# Changing a nanobody against a bacterial heavy metal transporter

The target is a bacterial heavy metal transporter, or one domain of it: MEKKTYSVPAISCGHCVRAIVNELEDLPGVGQITGDADGKTVTVSFEAPATPDLIQSKLAEIGYPAAALS

The starting nanobody, numbered sequentially like the target, is: QVQLQESGGGLVQAGGSLRLSCAAAGRTDGINNMGWFRQAPGKEREFVGTMRWRYGSTYYADSVKGRFIISRDNAKNTVYLQMNSLKPEDTAVYYCAATIFDDEKDRLDPYWGQGTQVTVSS

All structures and binding changes described here are computed predictions, not experimental observations.

## Y59W and L108Q

With Y59W and L108Q, predicted affinity is far lower. Originally, Y59 in the binder's CDR2 hydrogen-bonds to target E47, while L108 in CDR3 rests against target V21 and T34 and pairs backbones with G35. The variant cannot be placed reliably. Polar glutamine may suit the leucine's niche poorly, but either change could be responsible.

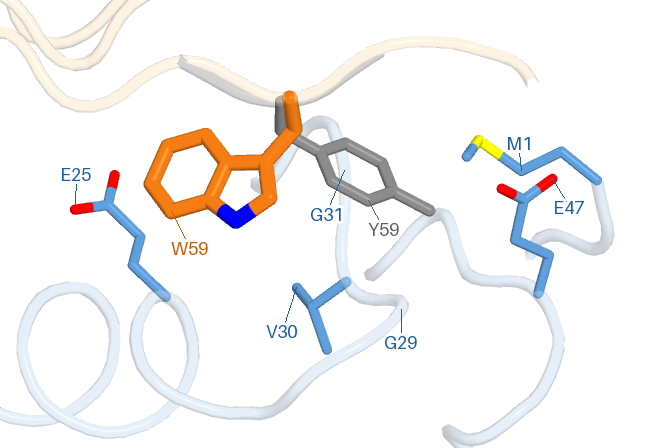
Y59W laid onto the earlier pose near target G29, G31 and E47, with the old side chain gray, the new orange and target residues blue. The close-ups each come from a single predicted structure, whose polar contacts are dashed; the text follows the consensus of the predictions, so the two can differ.

## F101Y and P110N

This CDR3 pair ranks far worse than the starting design. F101 had lain against target helix residues G14 and R18, and P110 against strand residue T34. Both replacements add polarity at packing contacts, which may explain why no dependable pose emerges.

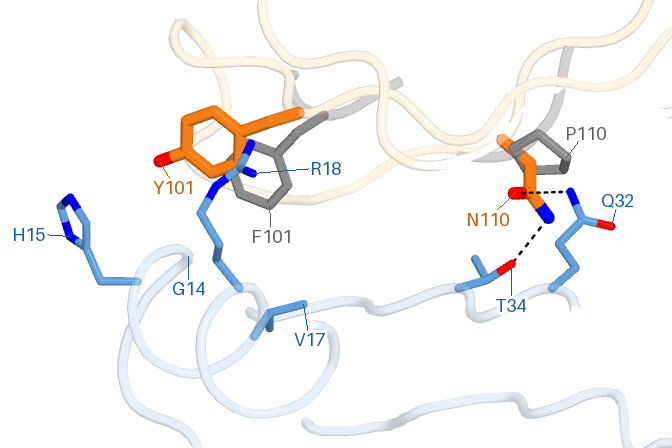
F101Y and P110N near target G14, R18 and T34.

## T99Q and D103Y

Together, T99Q and D103Y in CDR3 are predicted to be highly damaging. T99 had packed against target Q32, and D103 formed a salt bridge with R18. Tyrosine cannot supply that charge and glutamine needs more room, but the uncertain pose leaves the cause open.

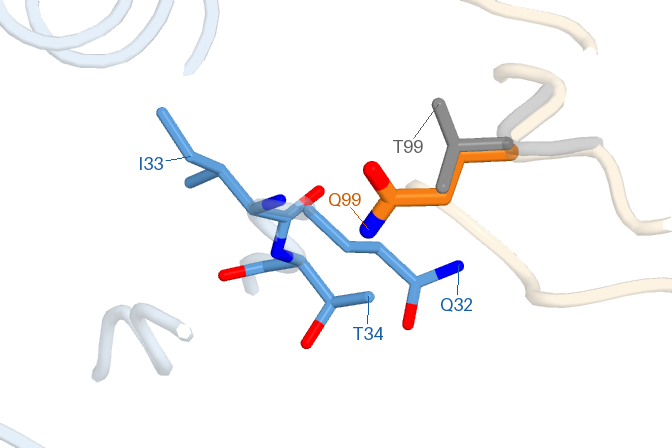
T99Q laid onto the earlier pose beside target Q32, I33 and T34.

## Y59F

Y59F is predicted to be tolerated, ranking about level with the start, which is retained. Removing the hydroxyl eliminates the hydrogen bond to target E47, and the ring no longer sits steadily on G29 and G31. These contacts therefore seem dispensable.

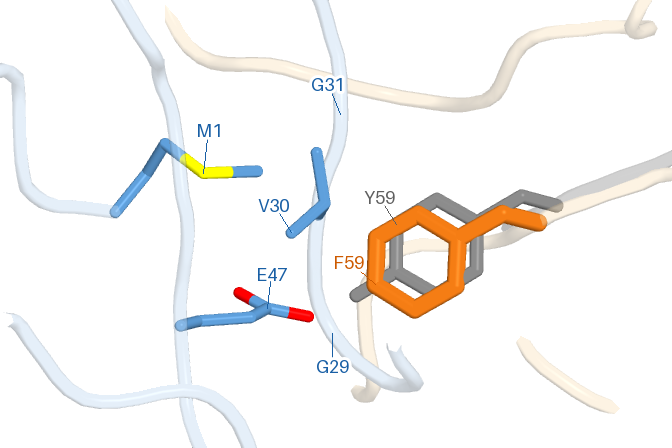
Y59F near target G29, G31 and E47.

## N33Y and P110Q

Combining N33Y with P110Q is expected to reduce affinity sharply. N33 in CDR1 had only grazed target E25, while P110 rested on T34. A bulky ring might crowd the interface, or the loss of proline might loosen CDR3; no trustworthy pose distinguishes these possibilities.

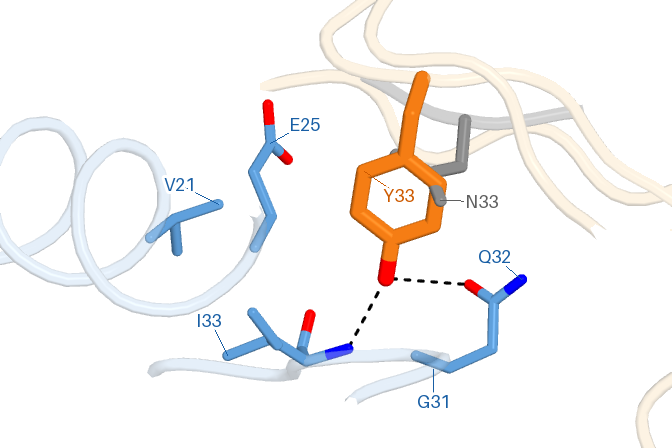
N33Y near target V21, E25 and Q32.

## R52K and F101P

The variant carrying R52K and F101P ranks far worse. R52 in CDR2 had lain along target E25, and F101 against the same helix. Lysine preserves charge but lacks arginine's flat tip, while proline removes the aromatic ring and constrains the backbone. Either could account for the poorly defined complex.

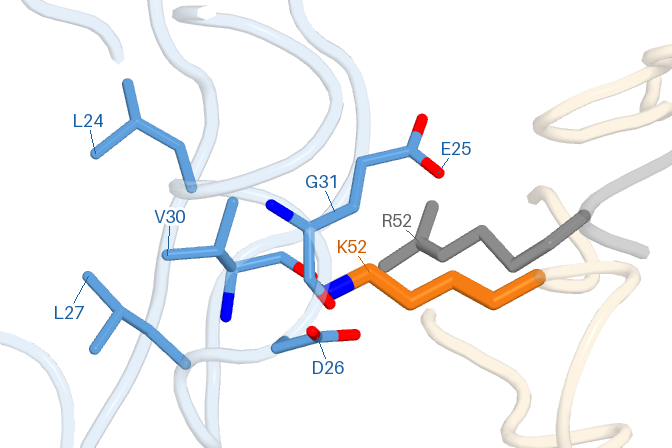
R52K near target E25, V30 and G31.

## N32Q and D103W

Predicted affinity is essentially unchanged by N32Q with D103W, so the starting design stays. In CDR1, glutamine preserves N32's hydrogen bond to target E25 and also reaches N22 and V21. Binder R54 gains contact with N22 too. Tryptophan, however, merely brushes target R18, where D103 made a salt bridge. Gains and losses may cancel.

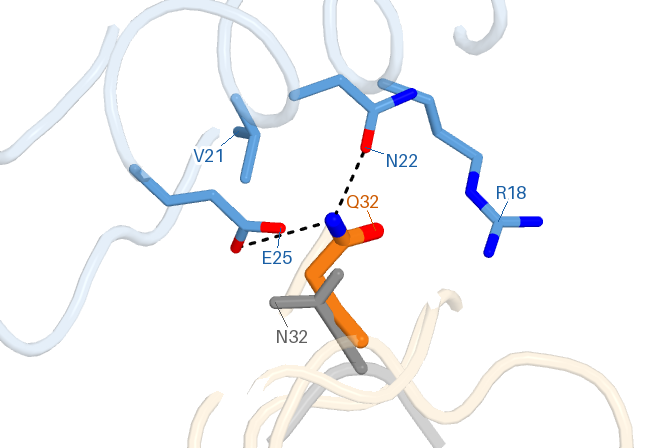
N32Q beside target V21, N22 and E25.

## Y59Q and F101Q

Y59Q with F101Q gives much lower predicted affinity. Aromatic rings that met the target at G29 and G31 and at G14 and R18 become flexible amides, and the pose becomes unreliable. Since Y59's contacts appeared dispensable, F101Q is the likelier cause, though it is not tested alone.

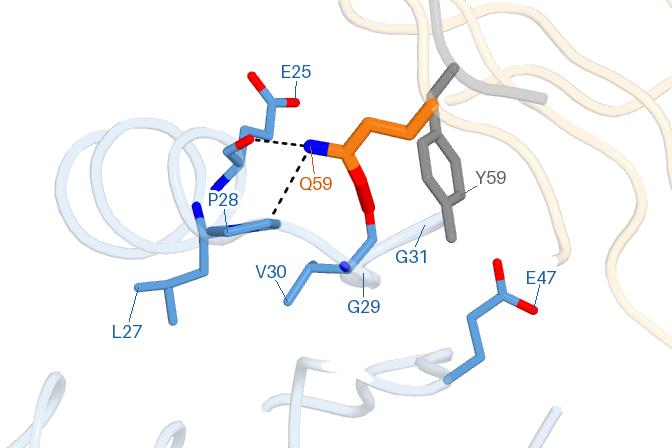
Y59Q near target G29, G31 and E47.

## N32V

On its own, N32V is predicted to be severely damaging. Valine cannot reproduce asparagine's hydrogen bond to target E25, and no convincing pose remains. Glutamine kept that bond in a tolerated variant, suggesting that this position needs a hydrogen-bond donor.

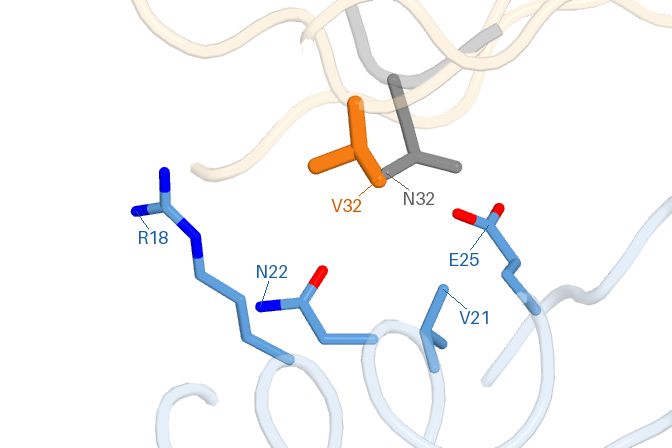
N32V near target V21, N22 and E25.

## R52N

R52N ranks worse than the start. Asparagine is shorter and neutral, so it probably cannot replace arginine's long, positive side chain against target E25. The binding geometry is too uncertain to confirm this.

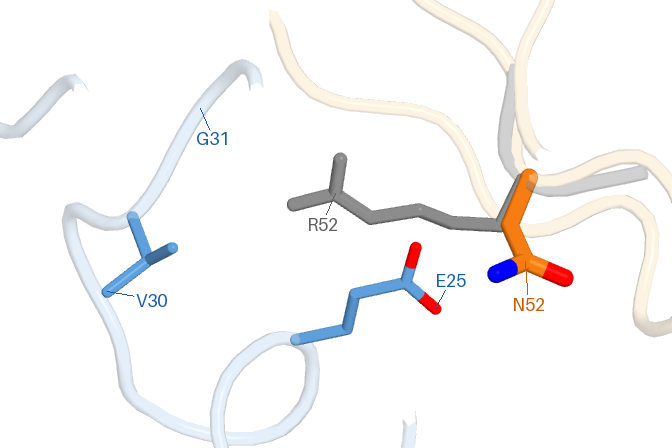
R52N laid onto the earlier pose near target E25, V30 and G31.

## D103G

D103G is expected to reduce affinity greatly. It removes the salt bridge to target R18 and leaves the pose unresolved. Yet tryptophan was tolerated here alongside N32Q, so charge may be only part of the explanation; glycine could also make CDR3 too flexible.

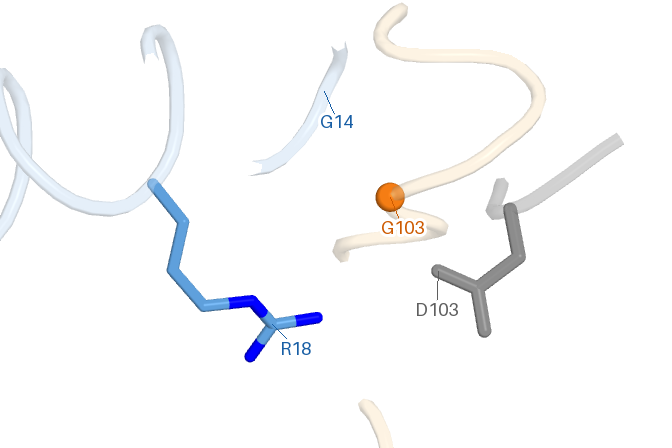
D103G near target G14 and R18.

## G30D and Y59K

Predicted affinity is higher with G30D and Y59K, making this the best design so far. CDR1 position 30, previously without a steady contact, now forms a salt bridge with target R18. Lysine trades the tyrosine's contacts for hydrogen bonds to the target backbone at E25, L27 and V30, where carbonyls suit its positive tip. Binder R52 also reaches the backbone of N22. Either change may contribute.

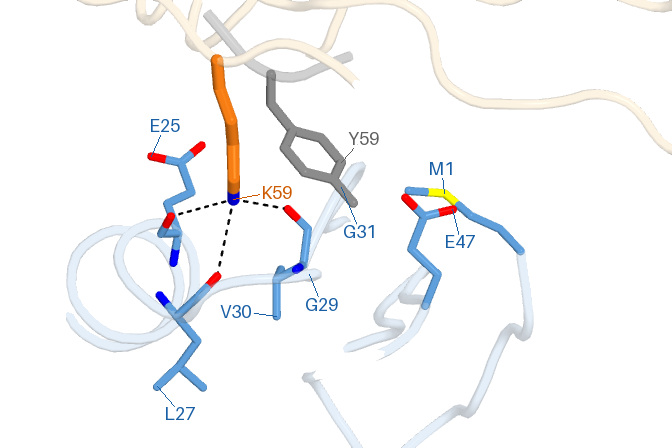
Y59K near target E25, L27 and V30.

## K59Y and P110E

Restoring tyrosine through K59Y while adding P110E ranks better still, and both carry forward with D30. Y59 gives up lysine's bonds, regains target E47 and bonds to the backbone of G29. E110 exchanges proline's contact with target T34 for a salt bridge to K3, while binder F101 picks up V17. Proline is evidently replaceable here, although the changes share the credit.

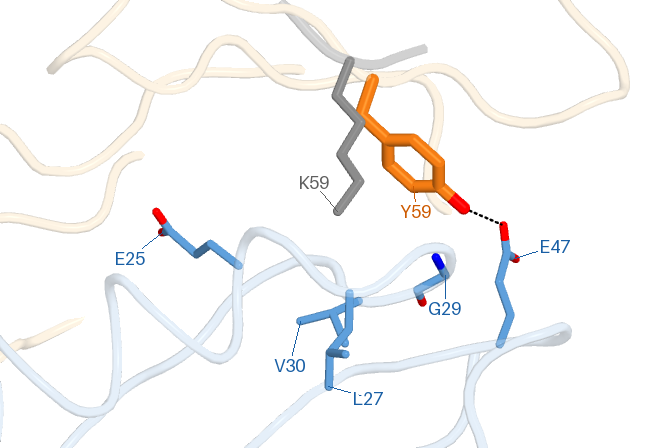
K59Y near target G29, V30 and E47.

## A97V and D106G

A97V and D106G, both in CDR3, are predicted to be advantageous and join the best design so far. Valine, like alanine, only skims target Q32. Glycine loses aspartate's packing on G14 and A37 but keeps the backbone hydrogen bond to A37.

Nearby, binder R107 gains a salt bridge with target D36, F101 shifts from V17 to V21, and E110 loses its bridge to K3. Removing a negative charge near D36 may help, but the contacts give no clear explanation.

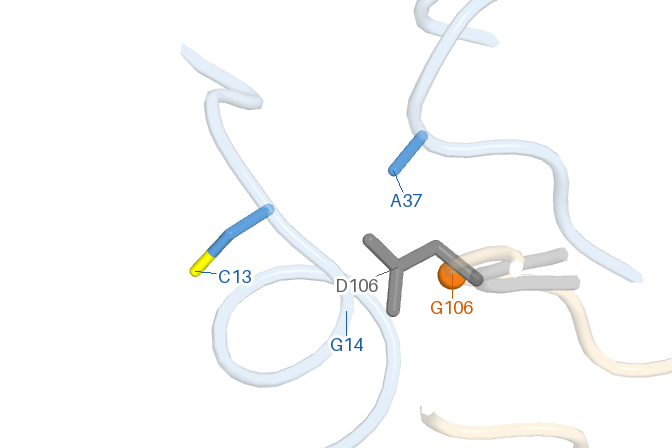
D106G near target C13, G14 and A37.

## D30T and R107Y

Against the best design so far, D30T with R107Y ranks far worse. These changes remove the charges that paired with target R18 and D36, respectively, and the complex has no reliable arrangement. Lost charge complementarity is a plausible cause, though the individual costs are unknown.

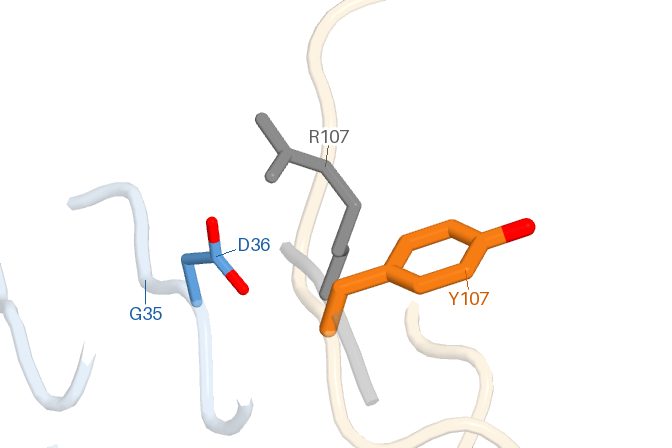
R107Y beside target G35 and D36.

## R54T and E110T

R54T and E110T together are expected to reduce affinity substantially. R54 in CDR2 had only lightly touched target N22, as E110 had K3, Q32 and T34. Such faint contacts do not explain the result or the loss of a credible pose; longer-range electrostatics may matter.

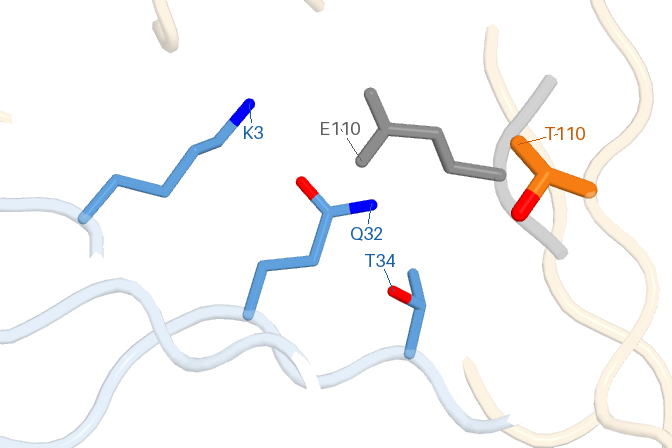
E110T near target K3, Q32 and T34.

## F101I

Predicted affinity is lower with F101I. Isoleucine still meets target R18 but loses phenylalanine's contact with V21. The binder's D30–R18 salt bridge and Y59's contact with target M1 also disappear, despite new packing on target H15, G31 and I33. Hydrophobicity alone seems insufficient: the ring's shape and reach probably matter.

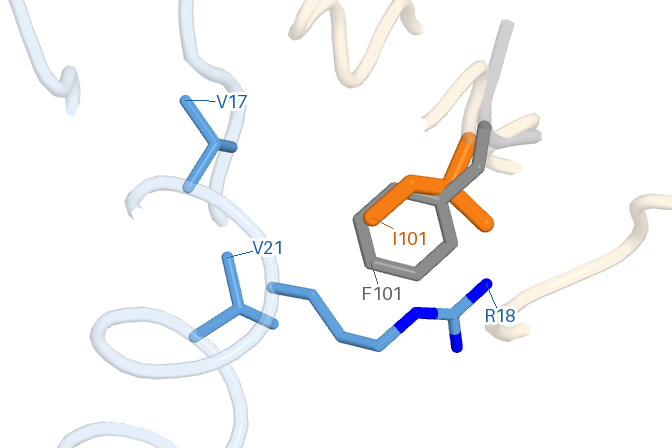
F101I near target V17, R18 and V21.

## T99N

T99N is expected to enhance affinity and is kept. Threonine had only loosely approached target Q32, I33 and T34. Asparagine hydrogen-bonds to Q32 and the backbone of I33, apparently outweighing a lost bond from binder R52 to the backbone of G31. Its short amide seems well matched to this strand; the longer glutamine appeared only with D103Y, preventing a direct comparison.

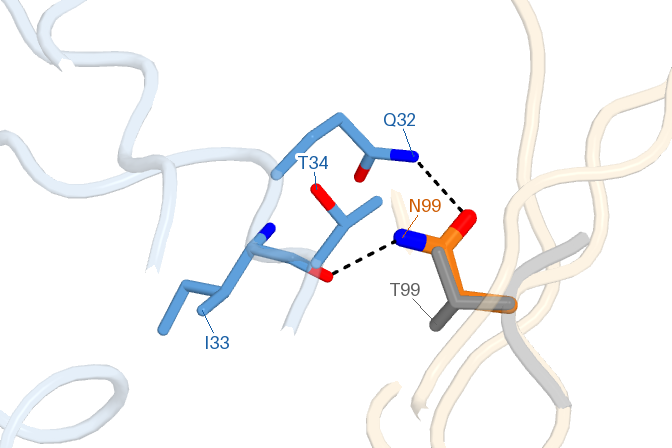
T99N beside target Q32, I33 and T34.

## What the predictions favor

The best design overall carries G30D, A97V, T99N, D106G and P110E. It ranks far better than the start and has a confidently predicted interface.

Its sequence is: QVQLQESGGGLVQAGGSLRLSCAAAGRTDDINNMGWFRQAPGKEREFVGTMRWRYGSTYYADSVKGRFIISRDNAKNTVYLQMNSLKPEDTAVYYCVANIFDDEKGRLDEYWGQGTQVTVSS

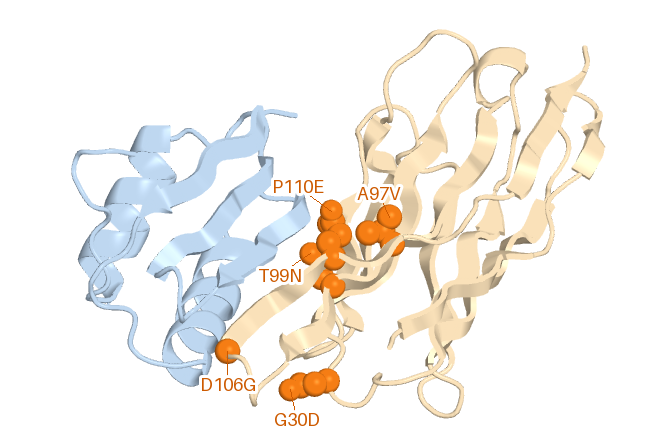
The final complex, with the target pale blue, the binder pale orange and side chains that differ from the start as orange spheres.

Along the target's helix, the predictions favor acidic binder residues at 30 and 103 facing R18, and phenylalanine at 101 covering R18 and V21. Target E25 suits an amide at binder position 32 and arginine at 52. In the final model, binder R54 also pairs with target D26 and N22.

Along the strand, a short amide at binder position 99 engages target Q32 and I33, with N33 and E110 also bonding to Q32. Binder L108 packs against V21 and T34, R107 lies against D36, and the backbones of L108 and G106 pair with target G35 and A37. Position 59 is more permissive, with tyrosine, phenylalanine and lysine all appearing in designs that match or outrank the start.

The clearest changes to avoid are those predicted to be damaging on their own: valine at 32, asparagine at 52, isoleucine at 101 and glycine at 103. Paired changes also counsel caution about making position 101 or 108 polar, or removing the charges at 30, 54, 107 and 110.